# Changing a minibinder against a Pedobacter YwqK family antitoxin

Our target was a toxin-antitoxin system YwqK family antitoxin from Pedobacter, possibly just one domain of it.

Target sequence: MNYKSIHHEKIFIRHHPFFVFNLASAQKEKPCGIKDGLQEGTCKQFFANGKLSATANWKKGKKEGIANYYYENGQLKITGNFTKDKRNGEWKYFYENGAIEADEFYVYRDFAELKEGTFKKFFKNRKPEEVCVYVDDKLEGNFTSYFNNGTISQQGAYHNDKQEGNWKSFFESGKPKCESFYVNGNKEGTRICRDETAKIVSEELYKNGVKIK

Starting binder, our first working design: MRDLDKLFDSKTQRFEFVTDEGNELDVIAEKDEDGNIKLAVQVKDKDGNDVPLSEVGSIELTPDGKLIFTKVK

This is the structural model for those sequences.
Amino acid sequence: MNYKSIHHEKIFIRHHPFFVFNLASAQKEKPCGIKDGLQEGTCKQFFANGKLSATANWKKGKKEGIANYYYENGQLKITGNFTKDKRNGEWKYFYENGAIEADEFYVYRDFAELKEGTFKKFFKNRKPEEVCVYVDDKLEGNFTSYFNNGTISQQGAYHNDKQEGNWKSFFESGKPKCESFYVNGNKEGTRICRDETAKIVSEELYKNGVKIK
Amino acid sequence: MRDLDKLFDSKTQRFEFVTDEGNELDVIAEKDEDGNIKLAVQVKDKDGNDVPLSEVGSIELTPDGKLIFTKVK
Repeated sequence: MNYKSIHHEKIFIRHHPFFVFNLASAQKEKPCGIKDGLQEGTCKQFFANGKLSATANWKKGKKEGIANYYYENGQLKITGNFTKDKRNGEWKYFYENGAIEADEFYVYRDFAELKEGTFKKFFKNRKPEEVCVYVDDKLEGNFTSYFNNGTISQQGAYHNDKQEGNWKSFFESGKPKCESFYVNGNKEGTRICRDETAKIVSEELYKNGVKIK
Repeated sequence: MRDLDKLFDSKTQRFEFVTDEGNELDVIAEKDEDGNIKLAVQVKDKDGNDVPLSEVGSIELTPDGKLIFTKVK
């Protein structure tokens, strides 16, 4: 039954405050159930103004399957899949203007969610902000970050969550700034930094993460 | 972790549930200034009549947004 007395308007004062009851919508869809005391089926959440804030699928009190989260303006905010309350597969995050904010990848393994795959962040102007790779919940492989004008800010690689190999940084102009080398997360060899005219402004020598010159 | 914070972006959220007995629960969760969750629950029986929550059971909403319902015997 829809509680449809005239005091049900969204800006009204009621004896039972704050409540817009939408039974007709719930009865029309597969409603969120309580089965053996636990959430089961497709469950909806709403903002105070009555607009949809989330949908998620539940099985035996755990999130299982697709979930969608929304901004108050109705735009999709987050979408992804759960397995037993853990993120599994691709997860997408969006800004209020509909532009992608992040693209993330997870696997469910041994009752844990682990980062597994290429992770991307974006600026509001839709240009990439950061790209990195995870394997078994650890940074592994190429890393690139960007300025919001689309030029590369930093570039290098990780192995087992640690910086490994050649690392470069750049000015917003795209001109080289610093170059360093890493072994197992420690600086090794020569670090060279330049100003925007390409003139060397520092040259440092490292051994086992310690500056020796 | 950011995901749980995004579930409670606003101070007030509303949930709709149906029990095995056909009781419809409308749950309003409001976060206070200290971050505590307060619940207001309205229950309609299968005939659409308002009934007190105490006649059908009790309800708990965990901080991660899970609902636990215990029916009266």

Every structure and binding outcome here came from prediction, and nothing was measured.

## 1. Binder positions 44 and 69

When p.Lys44Gly and p.Phe69Ala entered the binder, predicted binding weakened sharply. Lys44 had rested against target Leu23, while Phe69 had packed on target Ile34 and shared a backbone hydrogen bond with target Gly37. Removing that bulk may have cost packing, but no reliable pose emerged to show it.

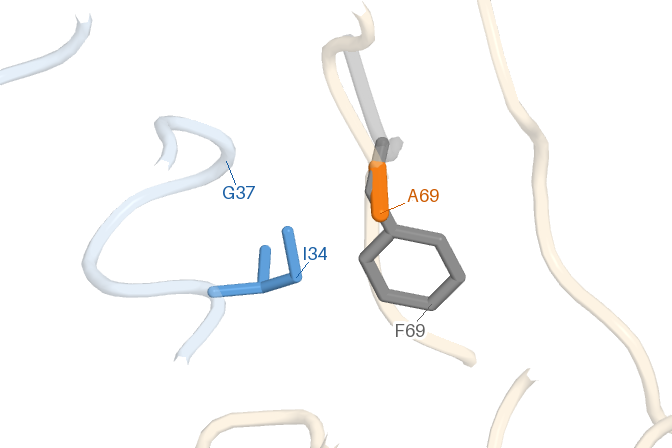
Here is p.Phe69Ala, overlaid on the earlier pose near target Ile34 and Gly37, with the old side chain gray, the new orange and target residues blue. These views use one predicted model apiece and draw its polar contacts as dashes; the text goes by what most predictions agree on, which may be fewer bonds.

## 2. Binder positions 24 and 26

Next came p.Glu24Val and p.Asp26Ser, and the computed verdict was a large loss. Glu24 had lacked a steady partner, and Asp26 had touched target Phe21. The variant could not be placed confidently, and those sparse contacts hardly explained the drop.

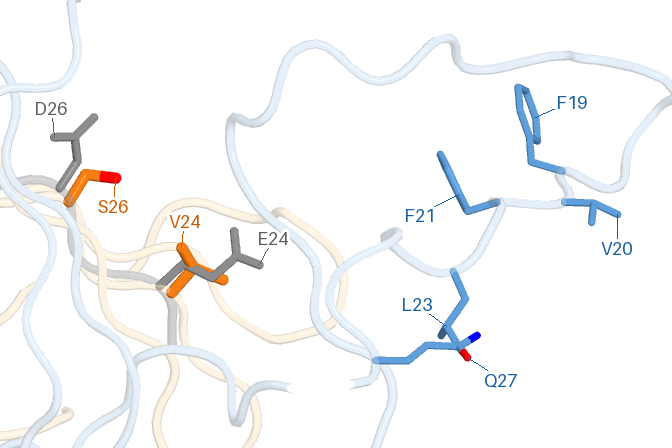
We see p.Glu24Val and p.Asp26Ser near target Phe19, Phe21 and Leu23.

## 3. Binder positions 18 and 67

The predicted consequence of p.Val18Ala and p.Leu67Gln was weakened binding. Val18 had packed on target Pro31 and paired its backbone with target Cys32 and Ile34; Leu67 had lain against target Ile34 and Gln39. Lost nonpolar surface perhaps mattered, though the new pose was uncertain.

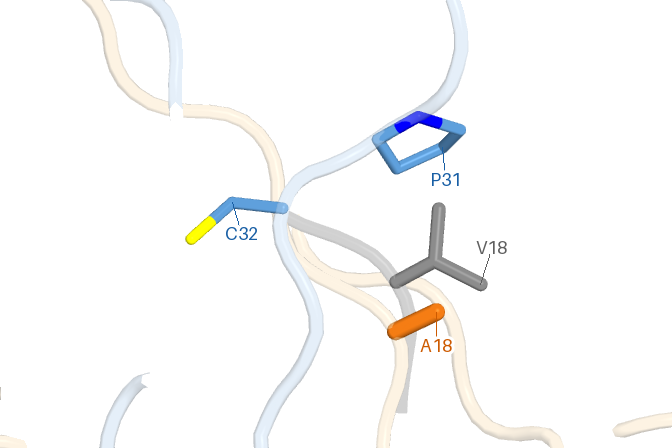
This is p.Val18Ala beside target Pro31 and Cys32.

## 4. Binder positions 24 and 44

Against the working design, p.Glu24Phe and p.Lys44Glu kept predicted affinity near baseline. In a shifted pose, Phe24 found target Pro31, while position 44 let go of target Leu23. Those effects may have cancelled, and we kept neither change.

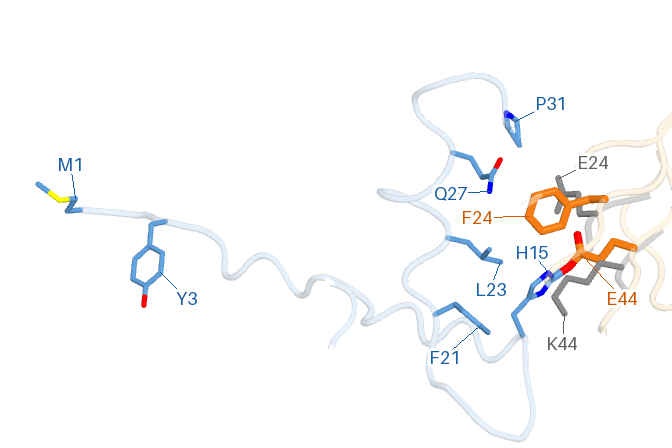
Here are p.Glu24Phe and p.Lys44Glu near target Leu23 and Pro31.

## 5. Binder positions 50 and 66

With p.Asp50Ala and p.Lys66Pro introduced, binding was predicted to weaken greatly. Asp50 had made no lasting contact, but Lys66 had packed on target Trp58 and formed a salt bridge with target Asp85. Proline lacks that reach and charge and disrupts strands, making it the likelier cause, although we had no dependable pose.

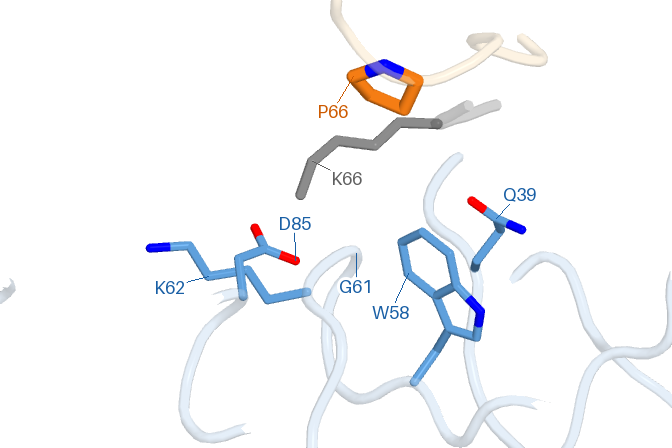
We see p.Lys66Pro overlaid on the earlier pose near target Trp58 and Asp85.

## 6. Binder positions 17 and 69

For p.Phe17Trp and p.Phe69Leu, the computed verdict was a heavy loss. Both phenylalanines had packed on target Ile34, with Phe17 also reaching target Cys32 and Gln39. The replacements were hydrophobic too, so shape may have mattered, but the binding arrangement was unresolved.

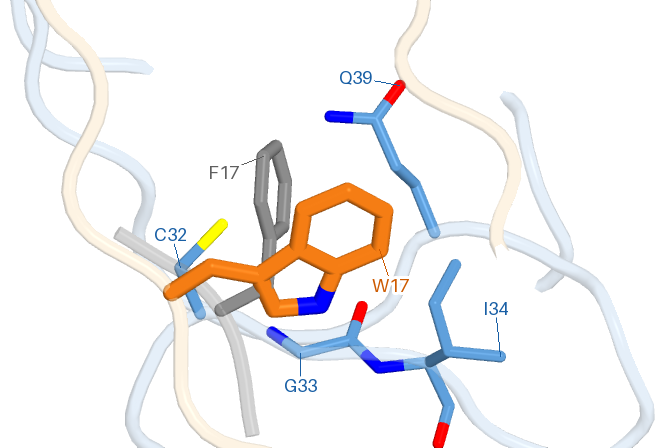
This is p.Phe17Trp near target Cys32, Ile34 and Gln39.

## 7. Binder positions 15 and 67

The predicted consequence of p.Phe15Ala and p.Leu67Asp was roughly preserved binding. Ala15 only grazed target Gln45, where the ring had packed. As the binder shifted, Asp67 left target Ile34 and Gln39 for a salt bridge with target Lys63 and a hydrogen bond to target Tyr69. These polar contacts may have offset lost packing; the working design stayed unchanged.

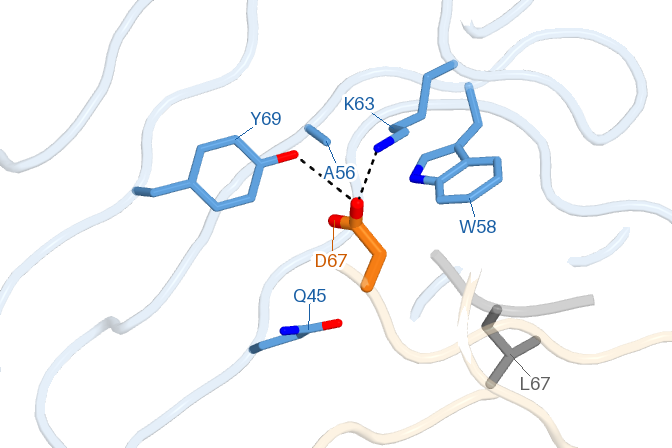
Here is p.Leu67Asp near target Trp58, Lys63 and Tyr69, with the old binder overlaid on the new pose.

## 8. Binder positions 10 and 14

Relative to the working design, p.Ser10Met and p.Arg14Trp lowered predicted affinity steeply. Ser10 had touched target Phe47, and Arg14 had both packed and paired backbones with target Phe46. Extra bulk might have disturbed that pairing, but no trustworthy pose resulted.

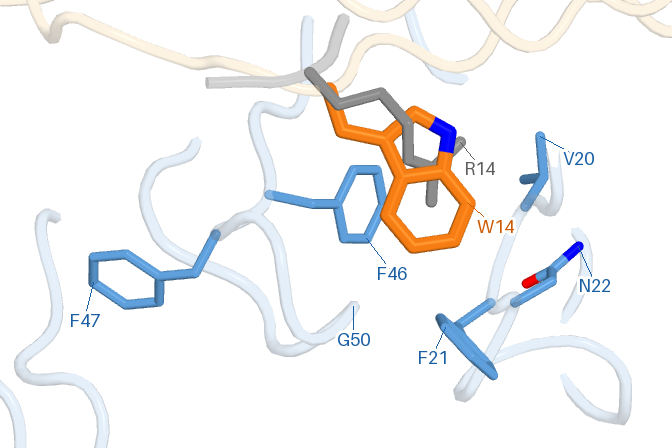
We see p.Arg14Trp near target Phe21, Phe46 and Phe47.

## 9. Binder positions 6 and 26

When p.Lys6Tyr and p.Asp26Trp were introduced, predicted binding stayed about the same. Previously unengaged, position 6 now packed on target Tyr69 and Ile78. However, in the shifted pose, position 26 lost target Phe21 and binder Glu16 lost target Phe46. We carried neither change forward.

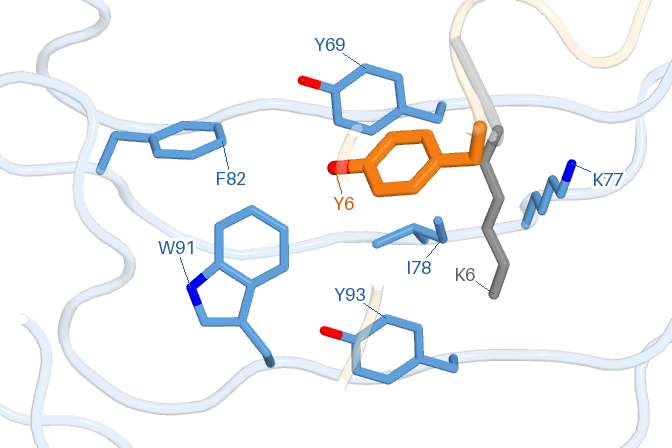
This is p.Lys6Tyr near target Tyr69, Ile78 and Trp91.

## 10. Binder positions 15 and 17

Then came p.Phe15Gln and p.Phe17Ile, with a predicted verdict of loss. Gone were the rings that had met target Gln45 and the patch around target Ile34, and the pose became uncertain. Since alanine at 15 had been tolerated in another pairing, position 17 seemed the stronger suspect.

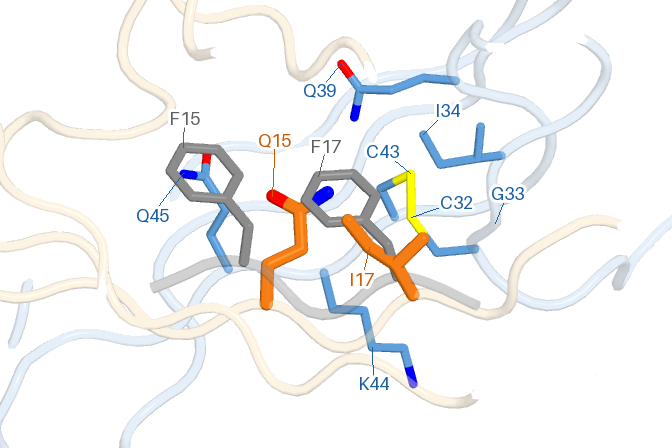
Here are p.Phe15Gln and p.Phe17Ile near target Cys32, Ile34 and Gln45.

## 11. Binder positions 14 and 18

The computed consequence of p.Arg14Tyr and p.Val18Tyr was greatly weakened binding. Both original residues had paired backbones with the target, at its Phe46 and its Cys32 and Ile34, respectively. Large rings may have fitted poorly along this strand, though we lacked a convincing pose to check.

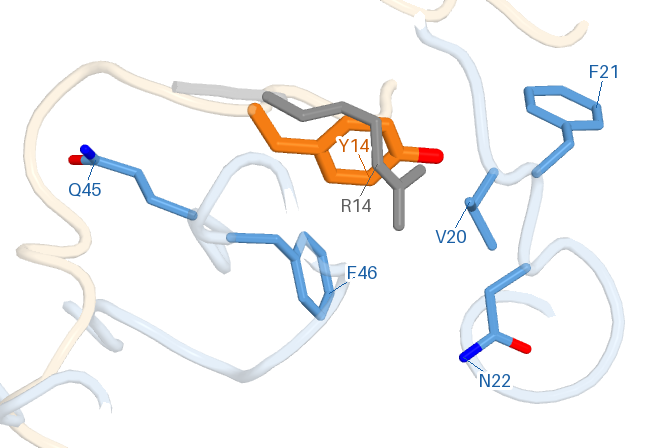
We see p.Arg14Tyr overlaid on the earlier pose near target Phe21 and Phe46.

## 12. Binder positions 16 and 67

Against the working design, p.Glu16Asp and p.Leu67Val raised predicted affinity substantially. Position 16 traded packing on target Phe46 for a backbone hydrogen bond with target Cys32. Val67 retained leucine's contacts with target Ile34 and Gln39.

The binder also shifted: its Phe8 reached target Gln45 and Tyr69, and its Gly65 backbone bonded to target Gln39, although its Asp9 lost a salt bridge with target Lys77. Shorter side chains perhaps let the strands settle better. Both changes entered the working design.

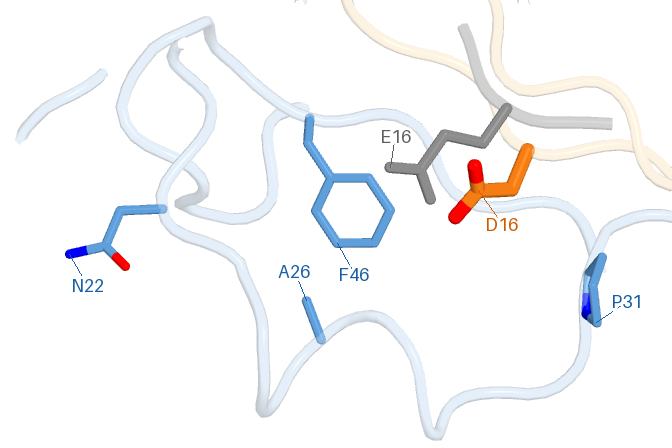
This is p.Glu16Asp near target Pro31 and Phe46.

## 13. Binder positions 7 and 10

With p.Leu7Met and p.Ser10Gln introduced, binding was predicted to hold about steady. Met7 kept leucine's packing on target Tyr69 and Ile78 and added target Trp91, while Gln10 still touched target Phe47. Methionine apparently suited this hydrophobic patch, but we retained neither change.

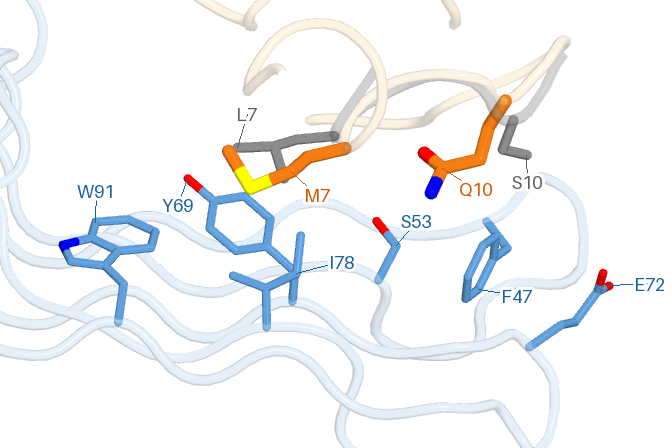
Here are p.Leu7Met and p.Ser10Gln near target Phe47, Tyr69, Ile78 and Trp91.

## 14. Binder positions 7 and 60

For p.Leu7Lys and p.Glu60Gln, the predicted verdict was a large loss. Lys7 left target Tyr69 and Ile78 and merely brushed target Gln45; position 60 lost only a faint touch on target Lys4. Binder Val67 also slipped off target Ile34. Charge probably suited the patch that had held Leu7 poorly.

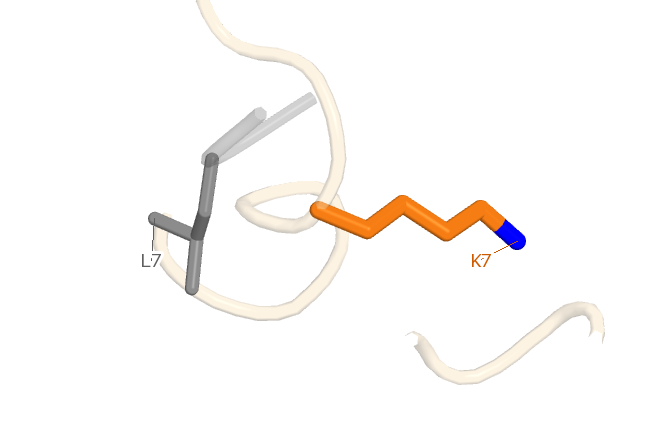
We see p.Leu7Lys, with the old binder overlaid on the new pose and no target residue close enough to draw.

## 15. Binder positions 8 and 38

The predicted consequence of p.Phe8Lys and p.Lys38Tyr was weaker binding. Lys8 abandoned the ring's contacts with target Gln45 and Tyr69. Tyr38 kept target Phe12 and added target Arg14, and salt bridges appeared elsewhere. Those additions apparently could not repay the lost packing, which included binder Leu7 on target Ile78 and binder Val67 on target Ile34.

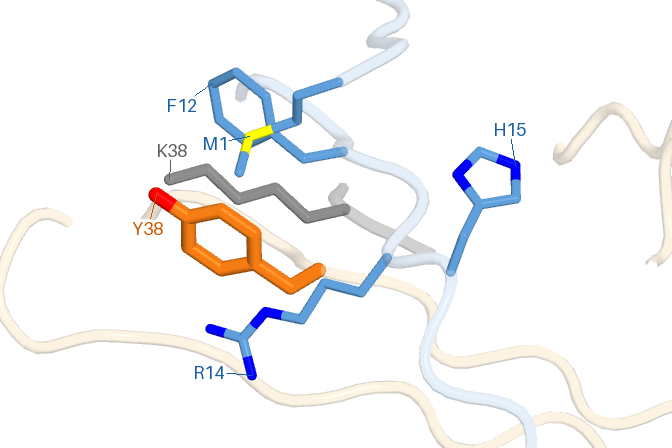
This is p.Lys38Tyr near target Phe12 and Arg14.

## 16. Binder positions 20 and 37

Compared with the working design, p.Asp20Glu and p.Ile37Leu raised predicted affinity. Glu20 still packed on target Lys35 and bonded to the backbone of target Asp36, near that residue's like charge, but lost a backbone bond with target Ile34. Position 37 had no steady target contact before or after. The contacts did not explain the gain; we kept both changes.

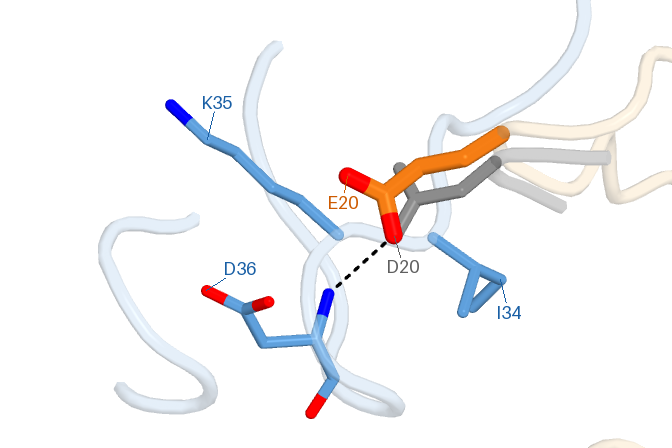
Here is p.Asp20Glu beside target Ile34, Lys35 and Asp36.

## 17. Binder positions 11 and 63

When p.Lys11Gln and p.Pro63Leu were introduced, predicted binding improved. Neither position had held a steady contact. Now Gln11 packed on target Phe47, and the Leu63 backbone bonded to target Gln45, perhaps helped by losing proline's constraint. Binder Phe8 moved from target Gln45 to Phe47, which binder Ser10 left, and binder Asp64 formed a salt bridge with target Lys63. Both changes joined the working design.

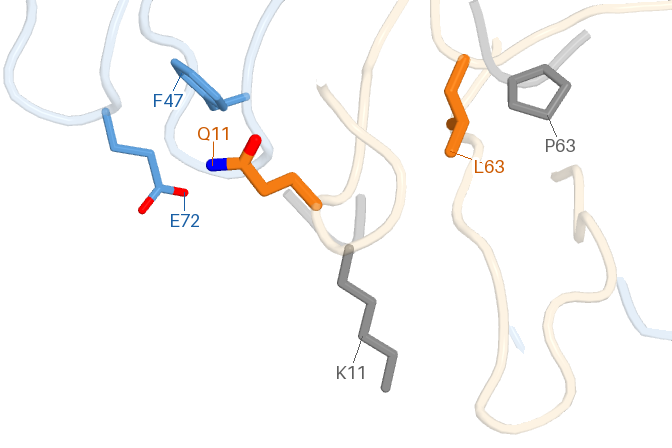
We see p.Lys11Gln and p.Pro63Leu near target Phe47 and Glu72, with the old binder overlaid on the new pose.

## 18. Binder positions 17 and 26

For p.Phe17Leu and p.Asp26Phe, the computed verdict was a steep loss. Leu17 still met target Cys32 and Ile34 and added target Gln39, while position 26 remained unengaged. But the pose shifted, taking binder Phe8 off target Phe47 and Ser53, and binder Leu7 off target Lys77. Losing the ring at 17 may have unsettled that distant packing.

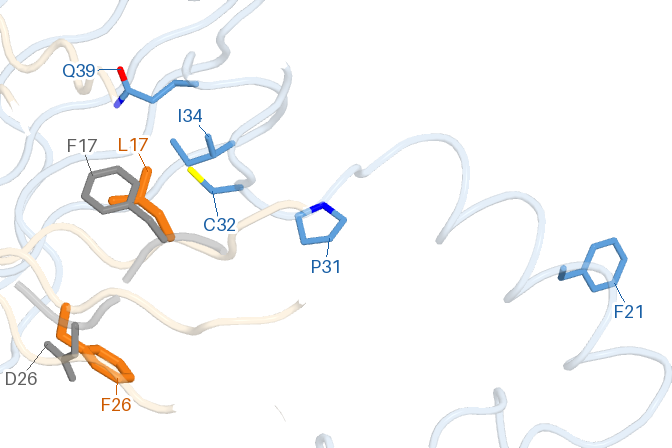
These are p.Phe17Leu and p.Asp26Phe near target Phe21, Cys32 and Ile34.

## What the predictions favored

The best design came from round 17, carrying p.Lys11Gln, p.Glu16Asp, p.Asp20Glu, p.Ile37Leu, p.Pro63Leu and p.Leu67Val. Its interface was confidently modelled, and its predicted binding far exceeded the start's.

Final binder: MRDLDKLFDSQTQRFDFVTEEGNELDVIAEKDEDGNLKLAVQVKDKDGNDVPLSEVGSIELTLDGKVIFTKVK

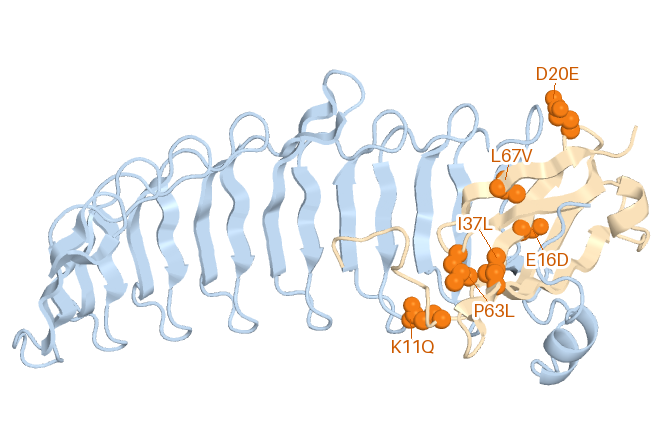
This is the whole final complex, target pale blue and binder pale orange, with side chains that differ from the start as orange spheres.

So what did this target want? Changes always came in pairs, so single-residue preferences remained inferences. The predictions favored backbone pairing from binder Arg14, Asp16 and Val18 to target Phe46, Cys32 and Ile34. They favored binder Phe17, Phe69 and a compact Val67 around target Ile34, and hydrophobic side chains at binder positions 7 and 8 against target Tyr69. Binder Lys66 supplied length and positive charge for target Trp58 and Asp85. Designs with Gln11, Glu20 and Leu63 at the binder's loop contacts were also preferred.

The changes to avoid, on these predictions, were lysine at binder positions 7 or 8, large rings at 14 or 18, alanine at 18, proline at 66, and replacement of the phenylalanines at 17 and 69.